User: A tyrosine sits in a loop just past a helix of my target, a LUD domain-containing protein from Bacillota. I have a 94-residue minibinder for this protein.

Target: MSASMQTLFQKQAPLLIKNFQSHGFAAFYCPTAAAAVQQTLQLIPPDHRLSWGGSATLTELGLPDLLRRTYVTLDREQAATPAARQECMRQALLCDTYLMSTNAATVDGELYNIDGNGNRLAALLYGPKQVIILAGMNKVVPDLAAAEKRARTVAAPLNMQRFQNRTPCRQTGFCSNCNTADSICNQFVYTRRSQPAGRIKIIFVGESLGF

Starting binder: SLALKYLLSEAFAKKNYPHMKKVSDYHAKEFKGTDDPEERLEILKRLAQMFIYFQLSEEEIEELAKEAAKKAGLDADEFAEEVLKTYREEKAKE

In silico complex, binder last:
């Protein structure tokens, strides 16, 4: 990552933090992935049971492996059967800390997310005592219209490449706003505030991470 | 570069030492609170895996385990010995 990019992210961070805080989020800026992992661990009480949503950001930070080693986790990836996997995801809604990323974050302090199964967005909306979001500064956009565009034209097509579903973005790389049995863009959620205050905590990372 | 990744790994471990301290303190209390051998072993394995992940020396592990044991009302030498034994067993599996 260039020195100019690092300087830009550092300069953008104070306003971004202020705006998210004004909307009831706890908000942090970490210039590096290592600092972001440290900040994440500082926010998690040692007695919390954890779970997480699918996220390239979390994987790139090494968080699932670390969390399995240091906490009690509800880990759907270690479930022996599809039925056990589904039950694990249901139980995750009652975990103490849930980790995820976001598809976009606006300068004004808003989150925009698309989900296919819905388990990640359900946890964001209600259930876990706290939600920790890790987001590379590549996810920051000027407004809600840009957030929707990023989620639909960047994040979702990249995510689709992990699956074998028969969708236009799987075939061409471009979103066509499909709505079929094979679509994975099934829920669209715009989150304006954290209620109660501090329940949703966002860590911006001065790097490009995930989708 | 590989050299930079190595240096960041060491700095990363050092910056997370306060976290390992909190987790060690909690798990020592959890260990004190149960007589179940299987639960005790699970606690020791979790501590060991954390210490392996952060690449702590055995001297650092012993220090953390003794501090945690004292706070929990455990025998410091006995708890540290059990933690180190489990750490060596878990590390040998990697």
């Amino acid at each position: 990552m260039s020195a100019s990019m690092q300087t830009l992210f550092q300069k953008q961070a104070p306003l971004l933090i202020k705006n998210f805080q004004s909307h009831g989020f706890a908000a942090f800026y970490c210039p590096t992935a290592a600092a972001a992992v440290q900040q994440t661990l500082q926010l998690i009480p040692p007695d919390h049971r954890l779970s997480w949503g699918g996220s390239a950001t979390l994987t790139e930070l090494g968080l699932p492996d670390l969390l399995r080693r240091t906490y009690v986790t509800l880990d759907r990836e270690q479930a022996a059967t599809p039925a056990a996997r589904q039950e694990c995801m249901r139980q995750a809604l009652l975990c103490d800390t849930y980790l995820m990323s976001t598809n976009a974050a606006t300068v004004d302090g808003e989150l925009y997310n698309i989900d296919g199964n819905g388990n990640r967005l359900a946890a964001l909306l209600y259930g876990p005592k706290q939600v920790i979001i890790l987001a590379g500064m590549n996810k920051v956009v000027p407004d809600l219209a840009a957030a929707e565009k990023r989620a639909r034209t960047v994040a979702a097509p990249l995510n689709m490449q992990r699956f074998q579903n028969r969708t236009p973005c799987r075939q061409t790389g471009f979103c066509s706003n499909c709505n079929t049995a094979d679509s994975i863009c099934n829920q669209f959620v715009y989150t304006r505030r954290s209620q109660p205050a501090g329940r949703i905590k966002i860590i911006f990372v001065g790097e490009s991470l995930g989708f | 570069s590989l050299a930079l990744k190595y240096l960041l790994s060491e700095a990363f471990a050092k910056k997370n030492y306060p976290h390992m301290k909190k987790v060690s303190d909690y798990h020592a209390k959890e260990f004190k609170g149960t007589d179940d051998p299987e639960e005790r072993l699970e606690i020791l394995k979790r501590l060991a895996q954390m210490f392996i992940y952060f690449q702590l020396s055995e001297e650092e592990i012993e220090e953390l385990a003794k501090e945690a044991a004292k706070k929990a009302g455990l025998d410091a030498d006995e708890f540290a010995e059990e933690v180190l034994k489990t750490y060596r067993e878990e590390k040998a599996k990697e």

How should I read the trials?

Reply: Each alters the baseline, the best design so far, and is compared with it. Every structure and outcome here is computed rather than measured. The starting binder has no reliably predicted position on the target, so its contacts are unknown.

User: What does Tyr26Trp, in the binder's first helix, do?

Reply: Tyr26 has no known partner, and enlarging its ring is predicted to diminish binding. The binder's placement stays uncertain.

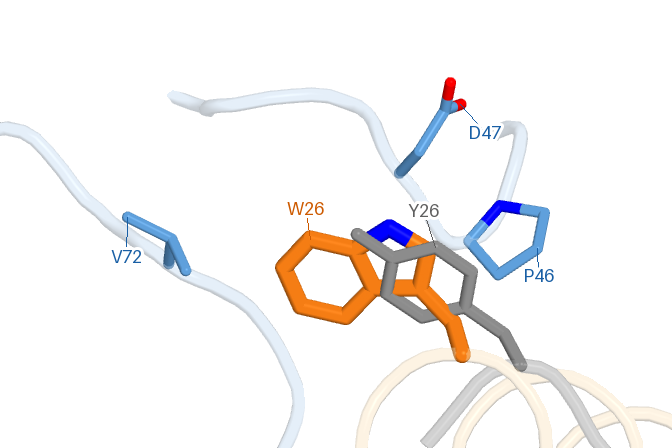
Tyr26Trp near target Pro46, Asp47 and Val72, with the old side chain gray, the new one orange and target residues blue. In every panel, a dashed line is a polar contact in that particular model; the text counts only contacts that most of the models share.

User: And Tyr26Ile?

Reply: With a branched aliphatic group replacing that unplaced ring, predicted affinity decreases. No dependable contacts emerge to explain why.

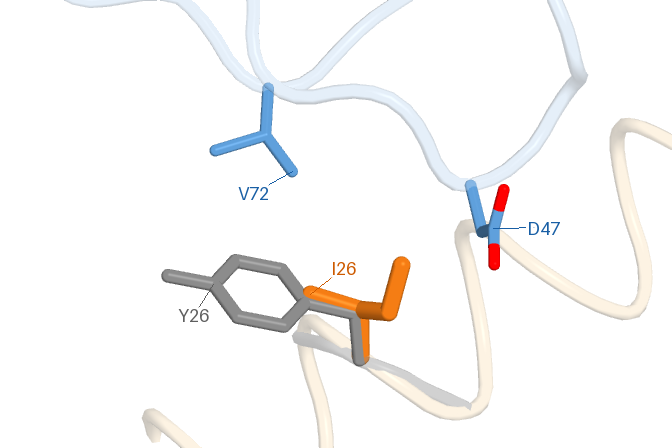
Tyr26Ile near target Asp47 and Val72, with the old binder overlaid on the new pose.

User: What about His19Phe, Val23Ala and Tyr26Phe in the first helix, with Gln49Asp in the second?

Reply: None of the original four has an established contact. Predicted binding is reduced, and the binder still doesn't settle.

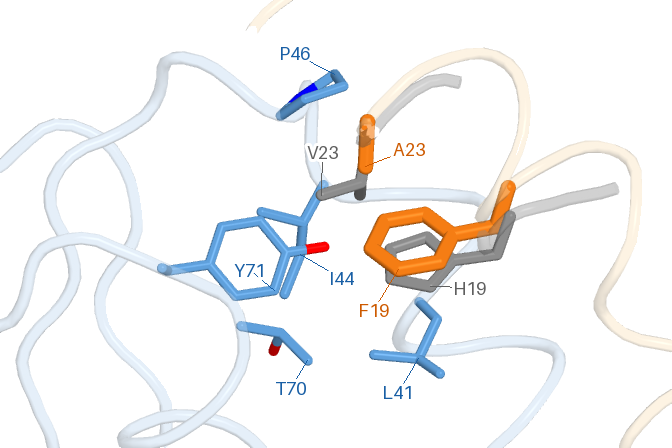
His19Phe and Val23Ala near target Leu41, Ile44, Pro46, Thr70 and Tyr71.

User: How does Asn16Phe fare?

Reply: Asn16, in the first helix, has no defined partner. The change is predicted to diminish binding, and the added greasy ring finds no reliable site.

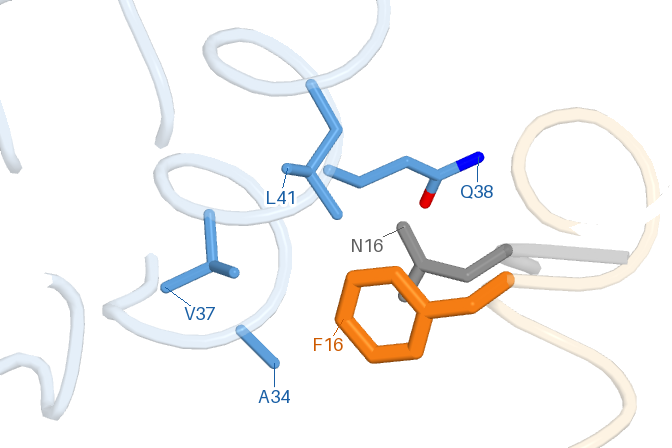
Asn16Phe near target Ala34, Val37, Gln38 and Leu41.

User: And Lys15Glu next door?

Reply: This reverses a charge whose surroundings on the target are unknown. Predicted affinity decreases, with the pose too uncertain to suggest a cause.

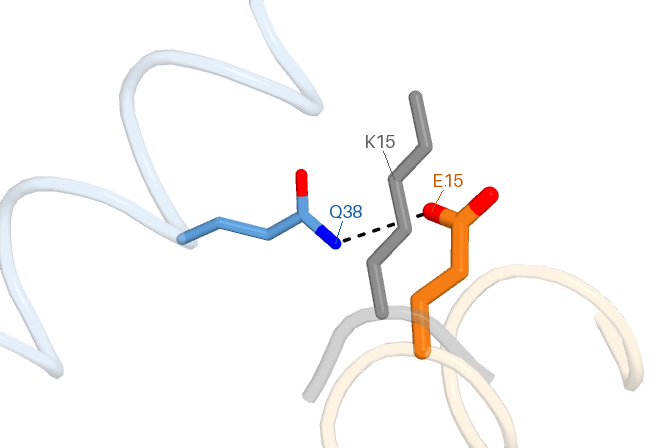
Lys15Glu near target Gln38.

User: Suppose Lys22Tyr and Tyr26Glu join Ile52Thr and Phe54Trp?

Reply: These pairs, in the first and second helices respectively, have no assigned contacts. Together they are predicted to diminish binding, and docking remains unresolved.

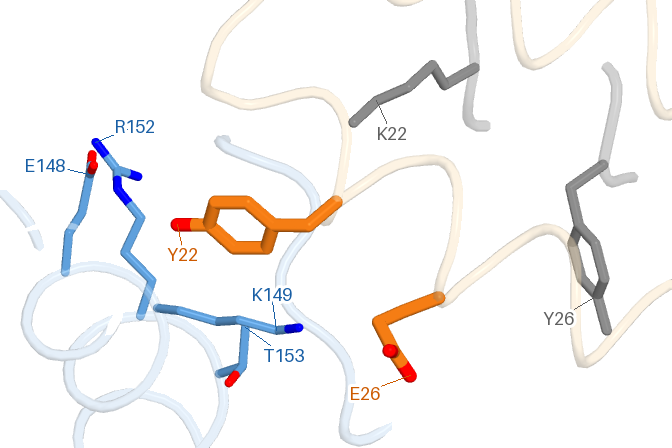
Lys22Tyr and Tyr26Glu near target Glu148, Lys149, Arg152 and Thr153, with the old binder overlaid on the new pose.

User: What about Asn16Arg, Lys22Asp, Arg46Ile and Phe54Lys?

Reply: This redistributes charge over the same helices, at positions without known partners. Predicted binding is reduced, again with no trustworthy interface.

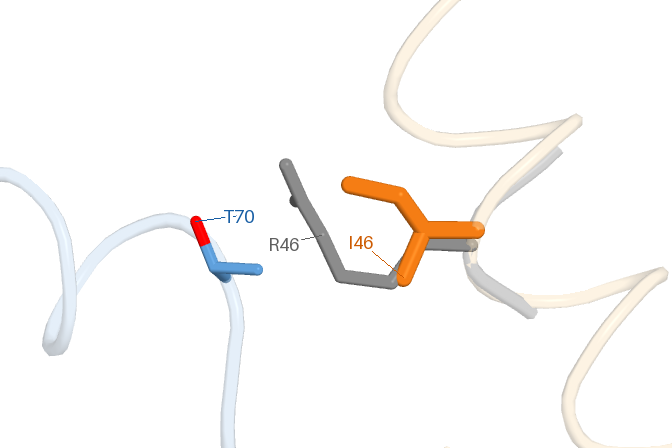
Arg46Ile near target Thr70, with the old binder overlaid on the new pose.

User: And His19Phe, Tyr26Phe, Arg46Gln and Tyr53Phe?

Reply: Three rings lose their polar groups and the second helix loses a charge, all at unplaced residues. Predicted affinity decreases. The pose stays doubtful, so the baseline is still the starting binder.

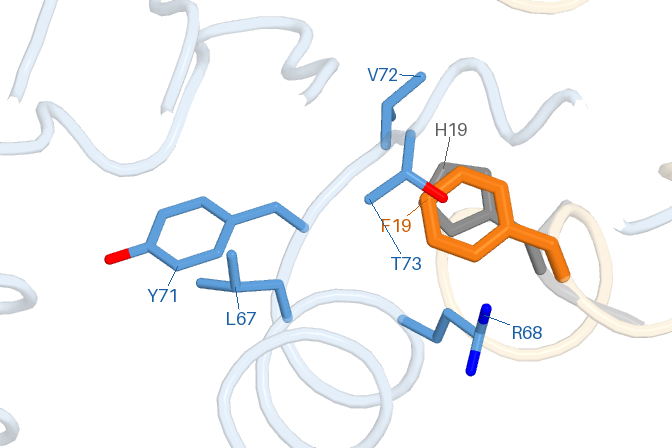
His19Phe near target Leu67, Arg68, Tyr71, Val72 and Thr73, with the old binder overlaid on the new pose.

User: What does Gln49Asn do?

Reply: Gln49, in the second helix, has no established contact. Shortening it by one methylene is predicted to boost binding greatly, and this becomes the baseline. The binder now docks with confidence, with Asn49 against target Arg69. The shorter amide may let the helices sit closer, though one contact hardly explains so large a gain.

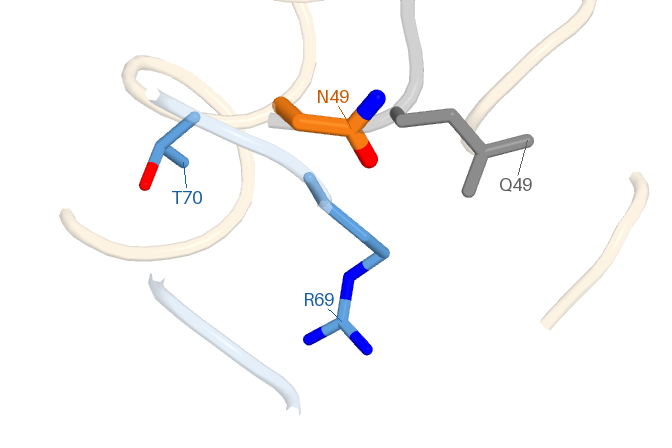
Gln49Asn near target Arg69 and Thr70.

User: From there, what about Lys15Asp, Asn16Met, Arg46Lys and Met50Ala?

Reply: Binder Lys15 touches target Gln42 and makes a backbone hydrogen bond with it, while Asn16 hydrogen-bonds to Gln38 and Gln42. Binder Arg46 and Met50 lie against target Thr70 and Tyr71, with Arg46 also reaching Val72. Predicted affinity decreases sharply, and the defined pose disappears. Trimming Met50 and replacing Arg46 may strip the packing around Tyr71, but no change is tested alone.

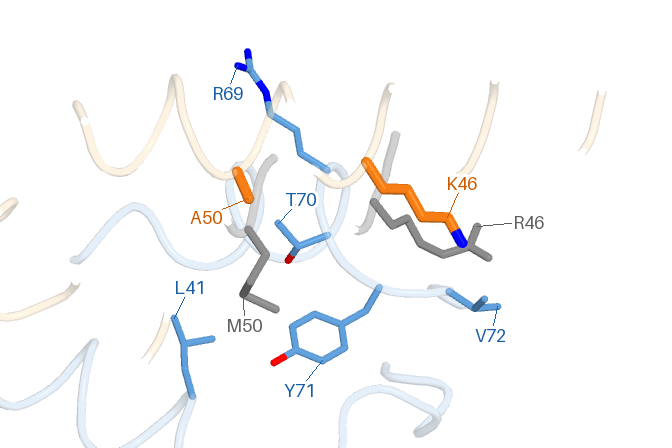
Arg46Lys and Met50Ala near target Leu41, Arg69, Thr70, Tyr71 and Val72.

User: And Asn16Met with His27Arg, Phe54Val and Ala72Asn?

Reply: Binder Asn16 has those two glutamine partners, His27 grazes target Pro46, and Phe54 rests on target Leu41. Ala72, in the binder's third helix, makes no lasting contact. Predicted binding is improved, and all four changes enter the baseline.

Met16 now lies across target Gln38, Leu41 and Gln42, and Arg27 hydrogen-bonds to the backbone of target Pro46 and Thr70. Val54 and Asn72 make no persistent contact, but binder Met50 reaches Leu41 and Phe12 gains a backbone hydrogen bond with Gln38. Methionine plausibly suits the greasy leucine, and arginine has the reach to find backbone carbonyls, though the credit is shared.

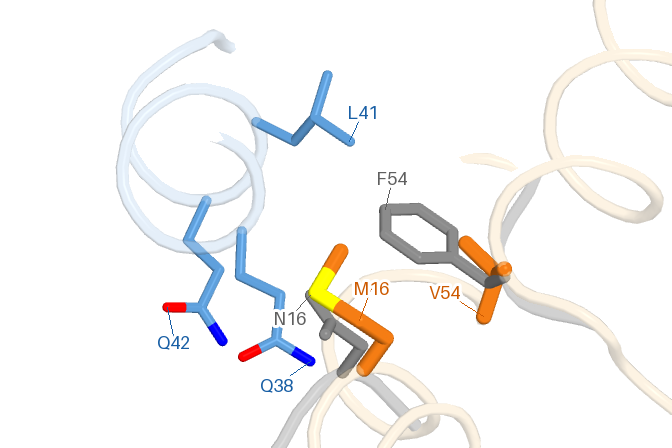
Asn16Met and Phe54Val near target Gln38, Leu41 and Gln42.

User: What happens with His19Ala, Lys22Trp, Arg46Glu and Tyr53Arg?

Reply: Binder His19 hydrogen-bonds to the backbone of target Leu41 and touches Gln42, while Lys22 only brushes Pro46. Binder Arg46 meets target Thr70 and Tyr71, and Tyr53 covers Val37, Leu41 and Leu66. The set is predicted to diminish binding severely, leaving no reliable pose. Losing the histidine's hydrogen bond and putting a charge on a hydrophobic patch are both plausible causes.

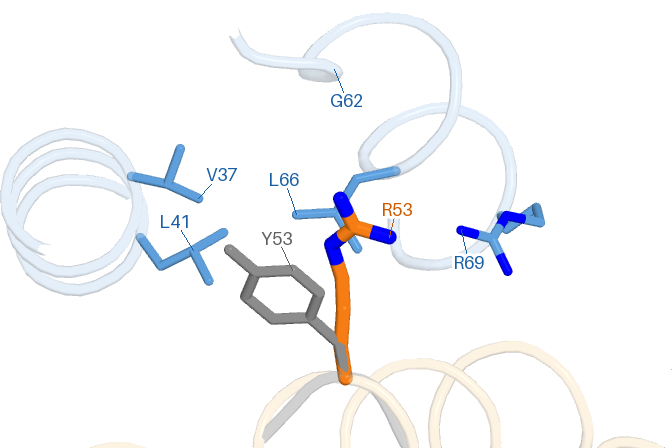
Tyr53Arg near target Val37, Leu41, Leu66 and Arg69, with the variant overlaid on the baseline's pose.

User: How about Lys15Leu, Met16Ile, Arg27His and Arg46Gln?

Reply: Binder Lys15 now only skims target Gln38 and Gln42. Met16 covers those and Leu41, Arg27 holds the backbone of two target segments, and Arg46 leans on Thr70 and Tyr71. Predicted binding is greatly reduced, and the docking becomes uncertain. Histidine probably cannot make Arg27's bonds, but an earlier baseline docks with His27, so the other changes likely contribute.

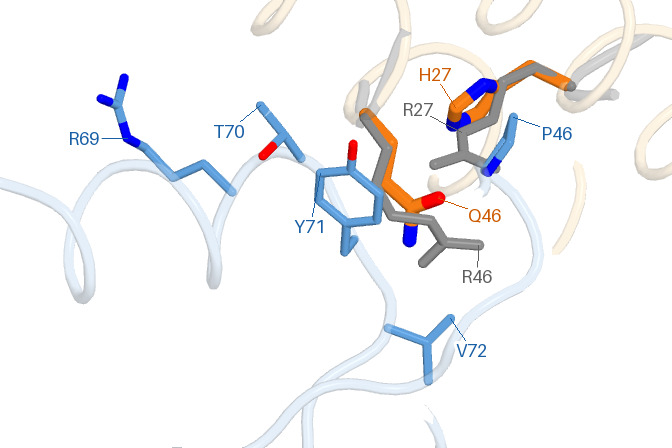
Arg46Gln and Arg27His near target Pro46, Arg69, Thr70, Tyr71 and Val72, with the variant overlaid on the baseline's pose.

User: What does Tyr26Phe do by itself?

Reply: Binder Tyr26 rests on target Pro46 and Asp47. Predicted binding is essentially unchanged, so the baseline stands. Phenylalanine keeps both contacts, suggesting that the hydroxyl adds little. Binder Lys15 also settles against target Gln38.

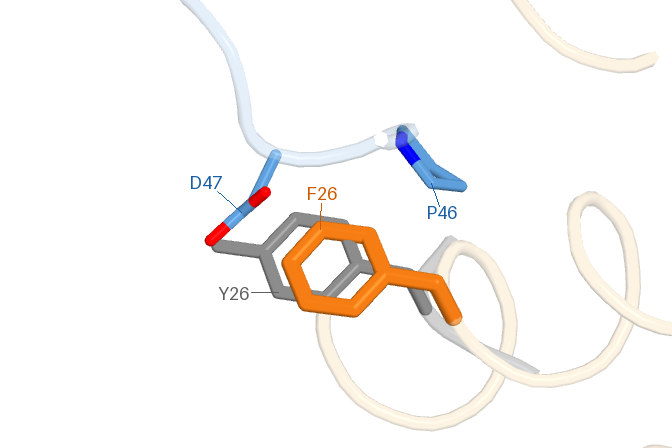
Tyr26Phe near target Pro46 and Asp47.

User: And Leu56Asn?

Reply: Leu56 lies in a binder loop, with no regular target contact. Predicted affinity stays about level, and the change is not kept. Asn56 is likewise off the interface. Binder Lys15 gains contact with target Gln38, while Phe12 loses its hydrogen bond there and His19 its packing on Leu41, apparently with little net effect.

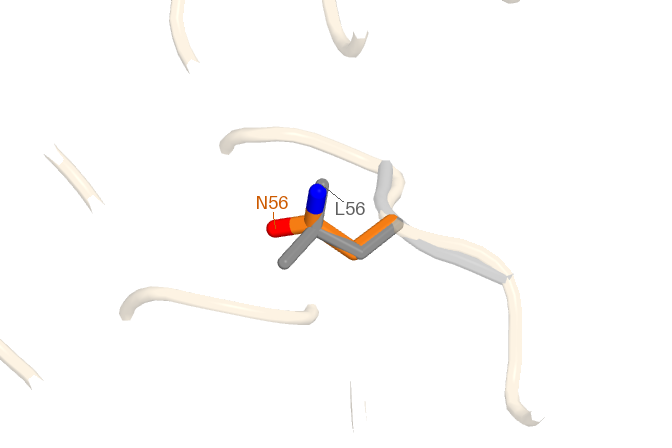
Leu56Asn, with no target residue close enough to draw.

User: What about Tyr26His?

Reply: This puts a smaller, more polar ring where tyrosine meets target Pro46 and Asp47. Predicted binding is about the same, and Tyr26 stays. Histidine retains both contacts, and binder Lys15 again meets target Gln38. A modest flat ring seems sufficient against the proline.

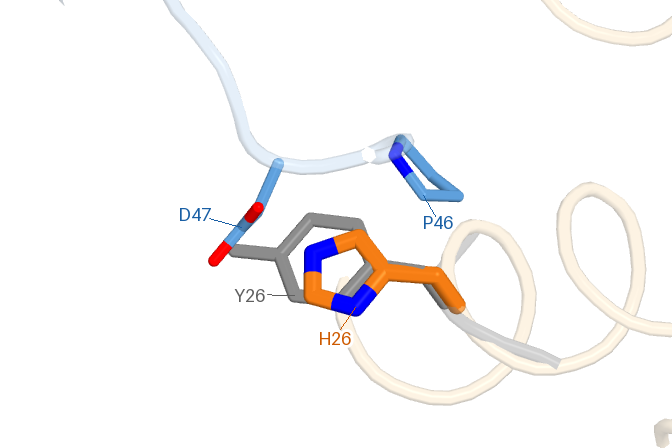
Tyr26His near target Pro46 and Asp47.

User: And Glu94Phe?

Reply: Glu94, at the binder's C-terminus, has no consistent partner. The change leaves predicted affinity roughly unchanged and is not adopted. Phe94 only grazes target Arg69, probably too lightly to matter. Binder Lys15 and Arg27 add packing on target Gln38 and Pro46, respectively.

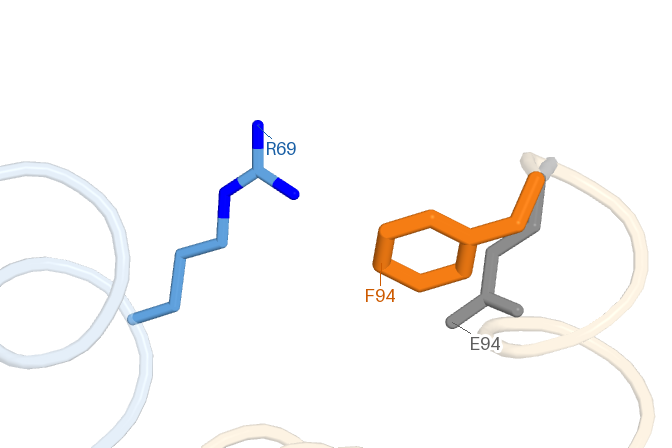
Glu94Phe near target Arg69.

User: Which design is best overall?

Reply: The one carrying Gln49Asn plus Asn16Met, His27Arg, Phe54Val and Ala72Asn. Its interface is confidently modelled, and predicted binding is greatly improved over the start.

Final binder: SLALKYLLSEAFAKKMYPHMKKVSDYRAKEFKGTDDPEERLEILKRLANMFIYVQLSEEEIEELAKEAAKKNGLDADEFAEEVLKTYREEKAKE

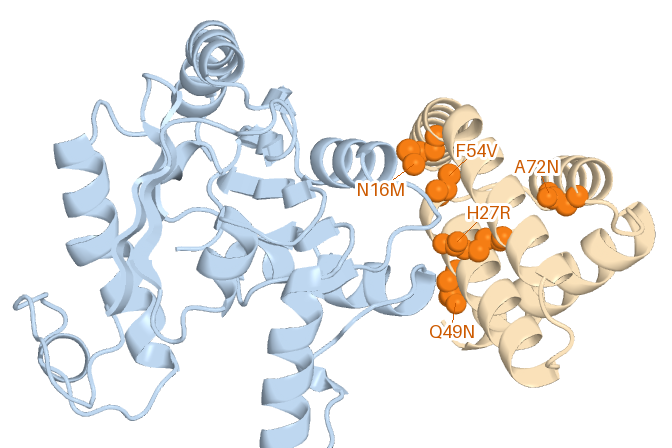
The final complex, with the target pale blue, the binder pale orange and side chains that differ from the start as orange spheres.

User: So what does this target want from a binder?

Reply: The predictions favor two helices covering target Leu41 and its neighboring loops. On the binder's first helix, they favor Phe12 against target Gln38, flexible, nonpolar Met16 over Leu41, and His19 hydrogen-bonding to that leucine's backbone. Position 26 accepts tyrosine, phenylalanine or histidine against target Pro46, although tryptophan and isoleucine fare worse in the undocked starting binder. Position 27 suits a long donor like arginine, bridging the backbone of target Pro46 and Thr70.

On the second helix, the best-isolated preference is asparagine over glutamine at 49, beside target Arg69. The predictions also favor the long side chains of Arg46 and Met50 against target Thr70 and Tyr71, and aromatic Tyr53 over Val37, Leu41 and Leu66.

They argue against shrinking His19 or Met50, replacing Arg46, or putting a charge at 53, though those warnings all come from grouped changes. The changes tried at binder positions 56 and 94, away from the main interface, bring no predicted benefit.